# Sequence variants of a minibinder against RuvC

The target was the bacterial crossover junction endodeoxyribonuclease RuvC.

Target sequence: MLVLGVDPGTAVTGYGLVRQGTRLEALEYGVIRTSSNLSLSERLLVIHEELTGVLGRHRVDLVAVEQVFFSRNVRTALAVGQARGVVLLTAAAAGVPVSEYTPLEVKDAVTGYGRADKRQVQAMVRSLLGLPSVPRPDDAADALAVAICGVHSRTLERMLSAGRAGRGGPGAPPGRSGAPQGGVGRGVRP

Starting binder sequence: GRLVLYAPTADLQERGVAALDEADGSYVERYVVPREPGGGDEYRIEVTVPPETPAVRRVAALLA

All structures were computed, and the effect of each mutation was inferred from the predicted interface rather than measured.

## Trial 1: D21A

Predicted affinity fell with D21A. In the binder's first helix, D21 had rested against target R33 and formed a salt bridge with it. Alanine removed the charge, and the binder could no longer be placed reliably, suggesting that this ion pair helped to position it.

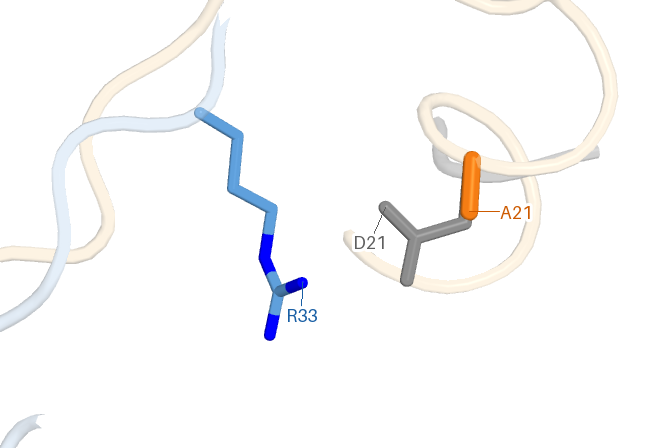
D21A beside target R33, with the old side chain in gray, the new one in orange and the target in blue. Here and below, any dashes link polar atoms that lie close in one sampled model; the text goes by what most predictions agree on, which may be fewer bonds.

## Trial 2: E29I

E29I scored far below the starting design. Binder E29, in the second strand, had paired with target V31 through backbone hydrogen bonds. Isoleucine can make the same bonds, so that contact did not explain why the variant lacked a dependable binding mode.

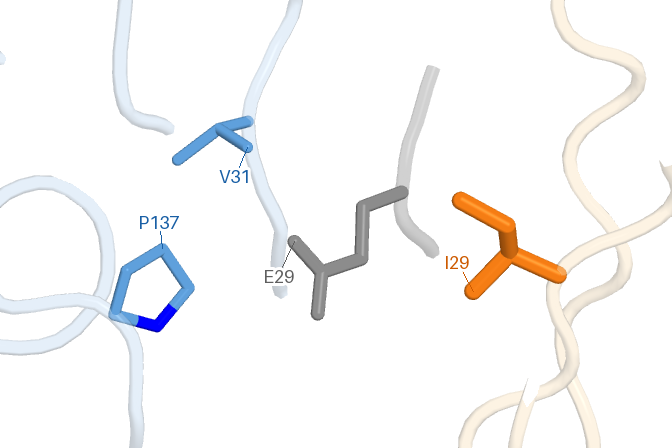
E29I, superimposed on the earlier design's pose, near target V31 and P137.

## Trial 3: Y31D/V33Q

The double mutation Y31D/V33Q gave a much poorer predicted binder than the start. Binder Y31 had lain against target Y29, and binder V33 against target A26, L27, Y29 and L131. The variant's placement was uncertain. Polar side chains probably suited this largely hydrophobic patch badly, although the two effects could not be separated.

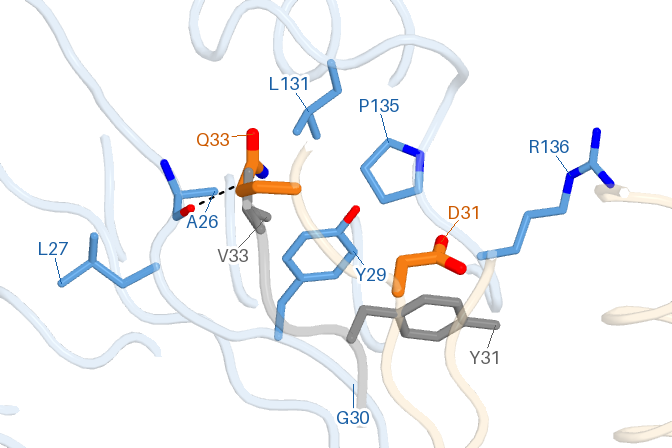
Y31D/V33Q with target residues including A26, L27, Y29 and L131.

## Trial 4: E29Q/V33M

With E29Q/V33M, predicted affinity rose sharply, making this the best design so far. Binder Q29 kept the backbone pairing with target V31. In the loop after the strand, M33 retained its backbone bonding and packing with target L27 but lost valine's other contacts, while binder V32 gained a contact with target E28. Either the removed charge or the longer hydrophobic side chain could have contributed, and both mutations were carried forward.

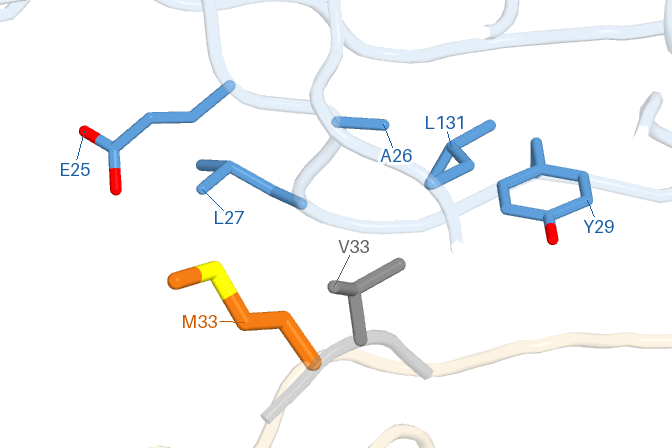
V33M among target E25, A26, L27, Y29 and L131.

## Trial 5: Y31T

Y31T outperformed the E29Q/V33M design in silico and was kept. Like tyrosine, threonine touched target Y29 and paired with its backbone. Elsewhere, binder D21 settled against target R33, binder G25 gained a backbone hydrogen bond to that arginine, and binder M33 reached target A26. A small, strand-favoring residue may have let the chains fit more closely.

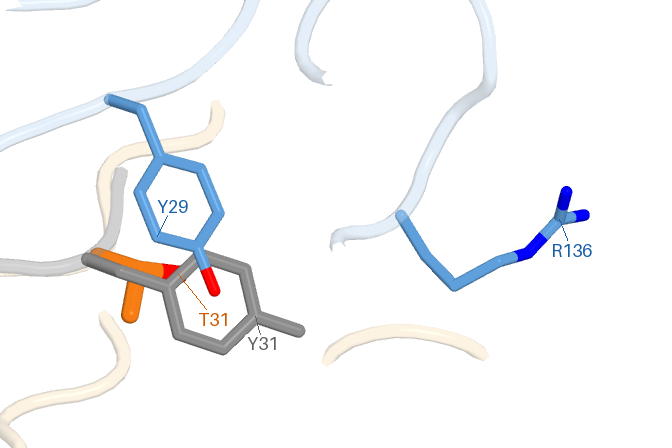
Y31T near target Y29 and R136.

## Trial 6: S26M/R30F

S26M/R30F scored far below the best design so far. Binder S26, in the loop before the second strand, had hydrogen-bonded to the backbone of target S35. Binder R30 had touched target Y15 and formed a salt bridge with target E28, despite the nearby positive charge of target R57. Neither hydrophobic replacement could supply those polar bonds, and either loss might explain the poorly defined complex.

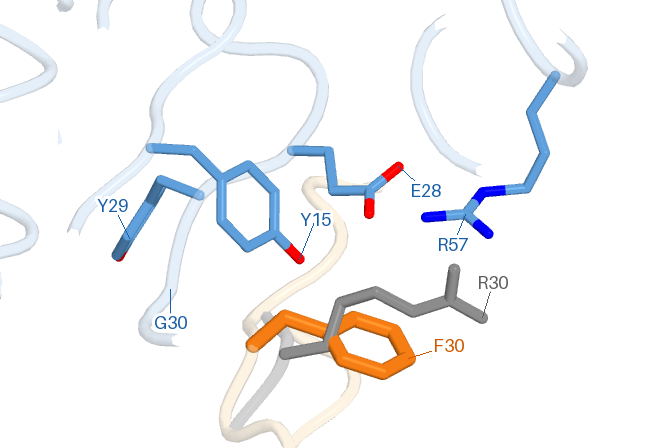
R30F with target Y15, E28, Y29, G30 and R57.

## Trial 7: Q29F

Predicted affinity decreased steeply with Q29F. Glutamine had paired with the backbone of target V31, whereas the variant had no trustworthy docking arrangement. Together with E29I, this suggested that binder position 29 tolerated bulky hydrophobic groups poorly.

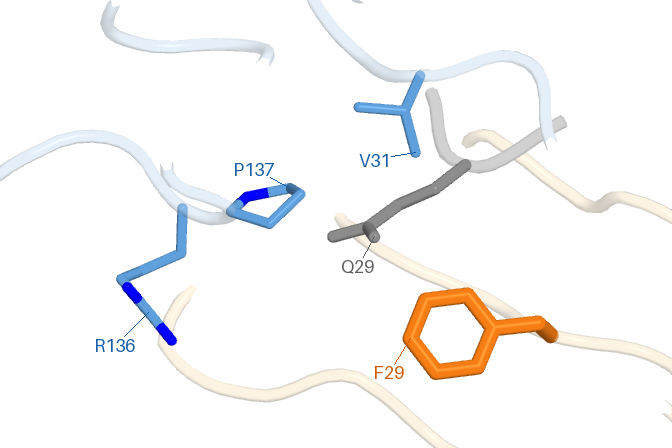
Q29F, overlaid on the earlier design's pose, near target V31, R136 and P137.

## Trial 8: E14Y/V32Y

E14Y/V32Y underperformed the best design so far by a wide margin in silico. Binder E14, in the first helix, had formed a salt bridge with target R136, and binder V32 had touched target E28. Lost charge pairing or added bulk could have been responsible, but the modelled complex was too uncertain to say.

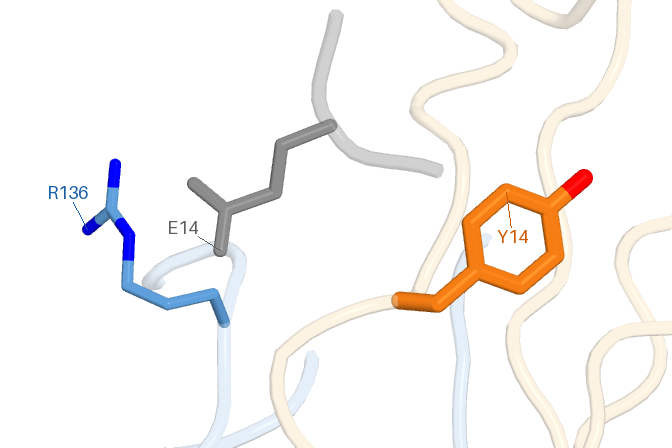
E14Y, placed on the earlier design's pose, beside target R136.

## Trial 9: Q29E

Restoring the starting residue with Q29E produced a far poorer predicted binder. Glutamate kept the backbone pairing, added packing with target V31 and P137, and formed a salt bridge with target R33. Binder D21, however, lost its hold on that arginine, so the new carboxylate may have competed with a more useful one. This single reversal supported a role for glutamine in the gain of trial 4.

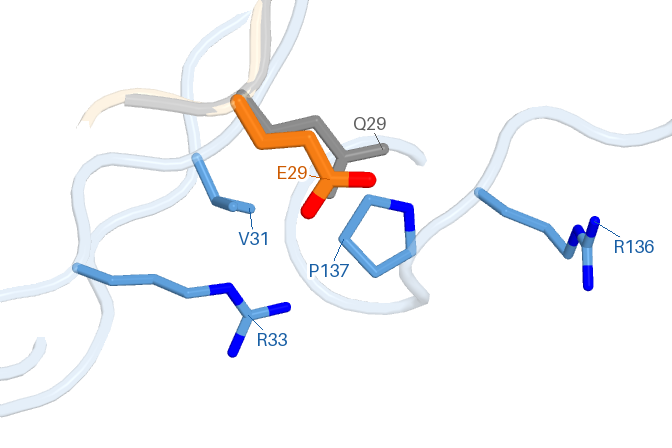
Q29E among target V31, R33, R136 and P137.

## Trial 10: D21R/Y27R

D21R/Y27R caused a large fall in predicted affinity. Both binder residues had engaged target R33, D21 through a salt bridge and Y27, in the second strand, through packing and backbone pairing. No reliable complex emerged, plausibly because two added positive charges repelled the target arginine.

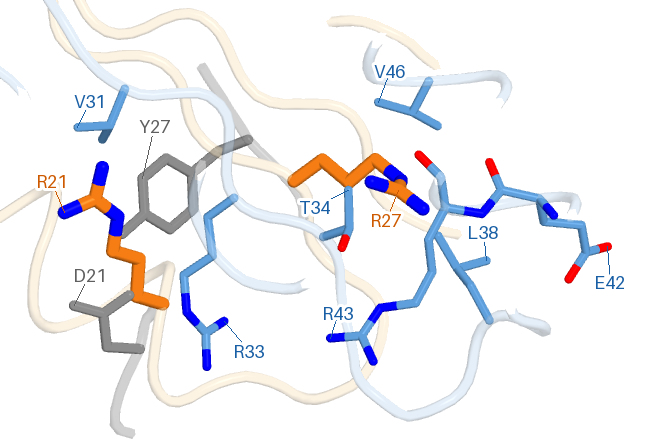
D21R/Y27R, superimposed on the earlier design's pose, with target residues including V31, R33 and T34.

## Trial 11: S26D

The S26D variant scored far below the best design so far. Aspartate kept serine's bond to the backbone of target S35 and added contacts with target T34 and S35. Yet binder R2 lost its salt bridge with target E50, and the first helix changed its packing, with D21 leaving target R33 for P137. The local gains may have come at the cost of a shifted interface.

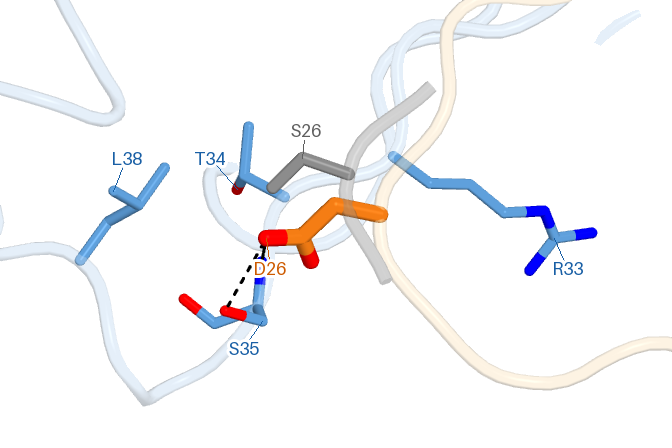
S26D beside target R33, T34, S35 and L38.

## Trial 12: Y27W

Y27W made a poorer predicted binder. Tryptophan preserved tyrosine's backbone pairing and packing with target R33, but binder D21 and D24 both lost their salt bridges to that residue. The larger ring probably disturbed this charge network, and new contacts from binder V17, G25 and S26 apparently did not compensate.

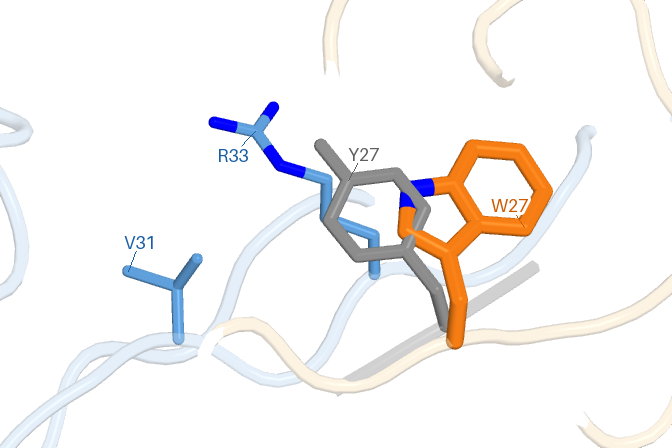
Y27W near target V31 and R33.

## Trial 13: Y27D

Predicted affinity fell greatly with Y27D. Tyrosine had lain along target R33, and with aspartate the binder's position became doubtful. An opposite charge thus seemed no substitute for a suitably sized ring at this site.

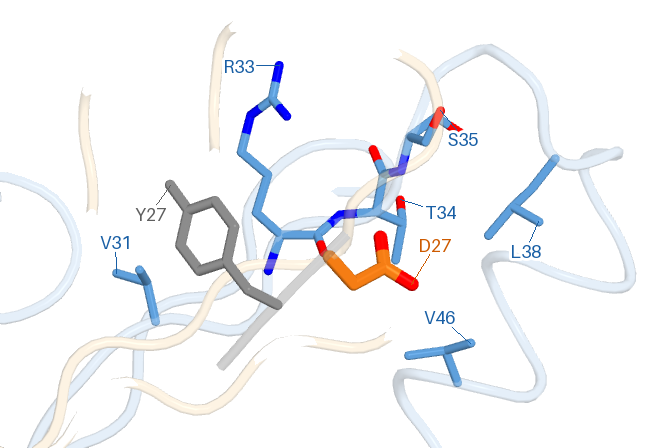
Y27D, overlaid on the earlier design's pose, with target residues including V31, R33 and T34.

## Trial 14: D41I

D41I increased predicted affinity and joined the best design so far. Aspartate in this binder loop had made no consistent target contact, whereas isoleucine rested on target P132, probably extending the hydrophobic interface. Binder R30 also gained bonds to target Y15 and E50, while binder D24 and G25 lost some contacts with target S35 and R33, respectively.

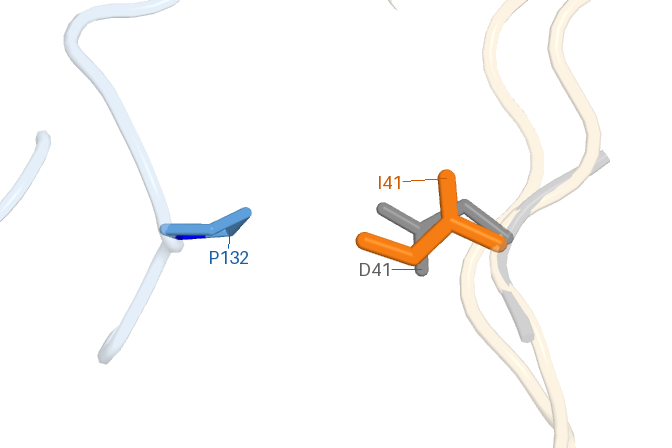
D41I beside target P132.

## Trial 15: R2Y

R2Y scored about level with the D41I design and was not retained. Near the binder's N-terminus, a salt bridge with target E50 gave way to a hydrogen bond, and binder D24 regained contacts with target S35. A positive charge at position 2 appeared dispensable.

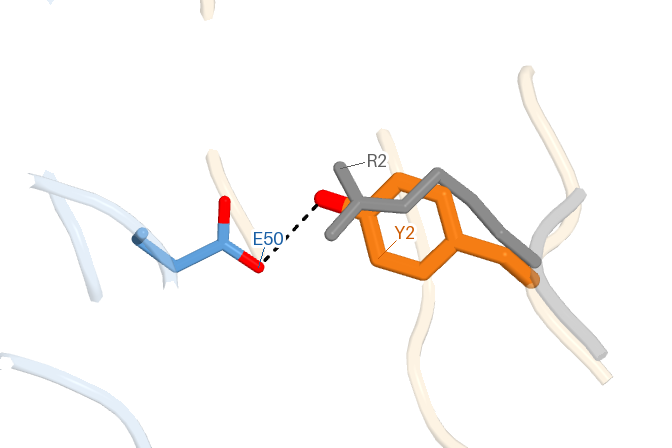
R2Y beside target E50.

## Trial 16: G25I

G25I yielded a better predicted binder and was carried forward. Glycine, in the loop before the second strand, had only grazed target R33 and S35. Isoleucine bonded to target R33 through its own backbone, and binder D24 recovered its packing and a hydrogen bond with target S35. The benefit may have come from restricting the loop's shape.

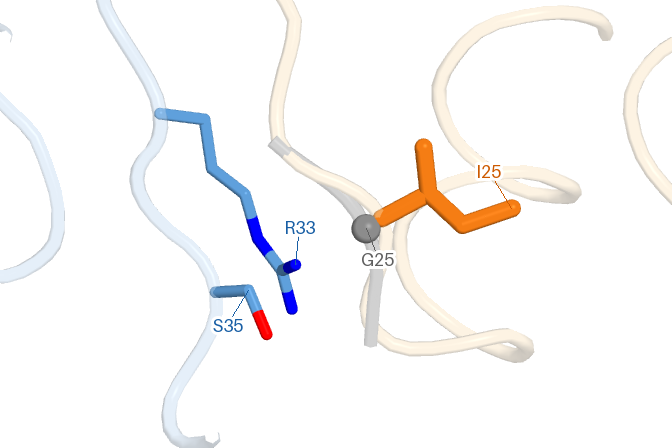
G25I near target R33 and S35.

## Trial 17: D24A/I25Q

Predicted affinity was essentially unchanged by D24A/I25Q, and the G25I design was kept. Alanine retained a backbone hydrogen bond to target S35 but gave up aspartate's salt bridge with target R33 and its other contacts with target S35 and S36. Glutamine lost isoleucine's backbone bond to target R33. These losses did not explain the neutral result; the contacts may have mattered little, or the mutations may have offset each other.

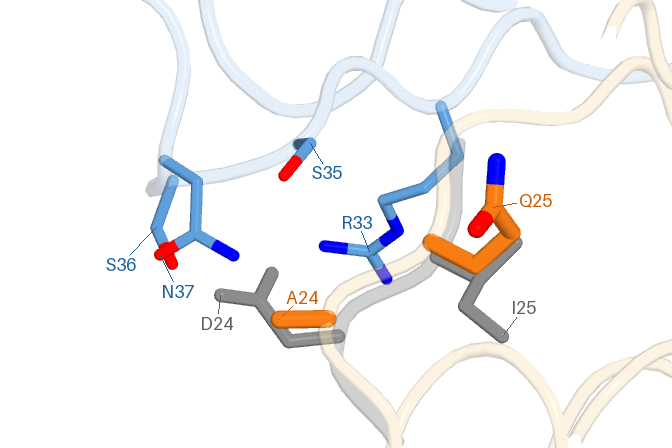
D24A/I25Q with target R33, S35, S36 and N37.

## Trial 18: R2K

R2K performed on a par with the best design so far in silico and was not adopted. Lysine reproduced arginine's salt bridge with target E50, consistent with a tolerant position.

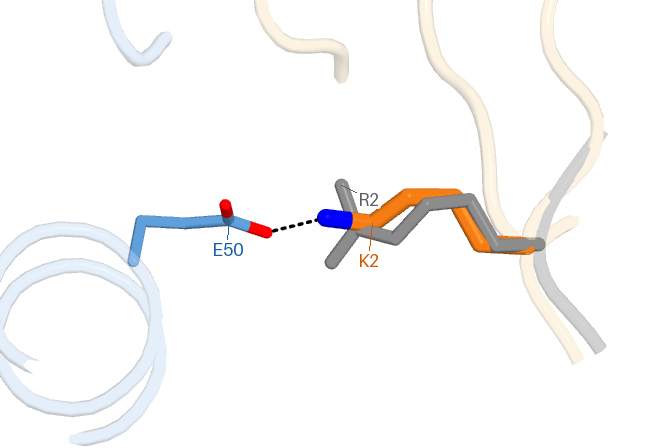
R2K beside target E50.

## The resulting design and its interface

The best design overall came from trial 16. It carried G25I/E29Q/Y31T/V33M/D41I, scored far above the start and had a confidently predicted interface.

Final binder sequence: GRLVLYAPTADLQERGVAALDEADISYVQRTVMPREPGGGIEYRIEVTVPPETPAVRRVAALLA

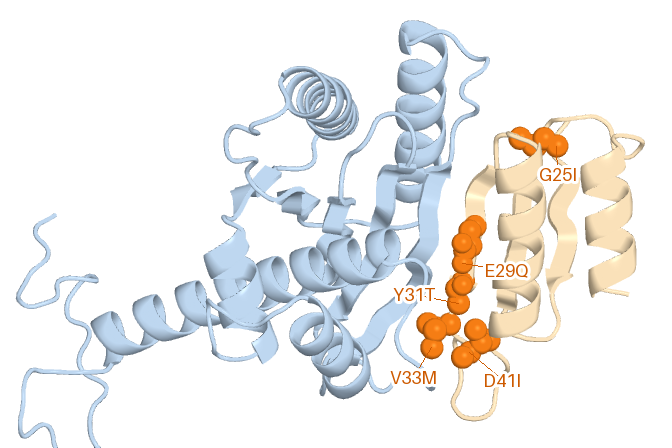
The final complex, with the target in pale blue, the binder in pale orange and side chains that differ from the start as orange spheres.

The predictions favored a binder whose positions 27, 29, 31 and 33 paired with the backbone of target R33, V31, Y29 and L27, respectively. Along this stretch, they preferred tyrosine at 27, neutral, polar glutamine at 29 and compact threonine at 31. A hydrophobic residue seemed to suit position 33, although methionine was never tested alone. Around the strand, they favored an acidic residue at binder position 21 facing target R33, isoleucine over glycine at 25, and isoleucine at 41 against target P132. Binder position 2 accepted arginine, lysine or tyrosine opposite target E50.

The predictions disfavored hydrophobic or acidic residues at binder position 29, aspartate at 26 or 27, and tryptophan at 27. Paired mutations also argued, less directly, against stripping the polar groups from binder positions 26 and 30 or placing positive charges beside target R33. Variants that broke the salt bridge between binder D21 and target R33 were poorer predicted binders even when they gained other contacts.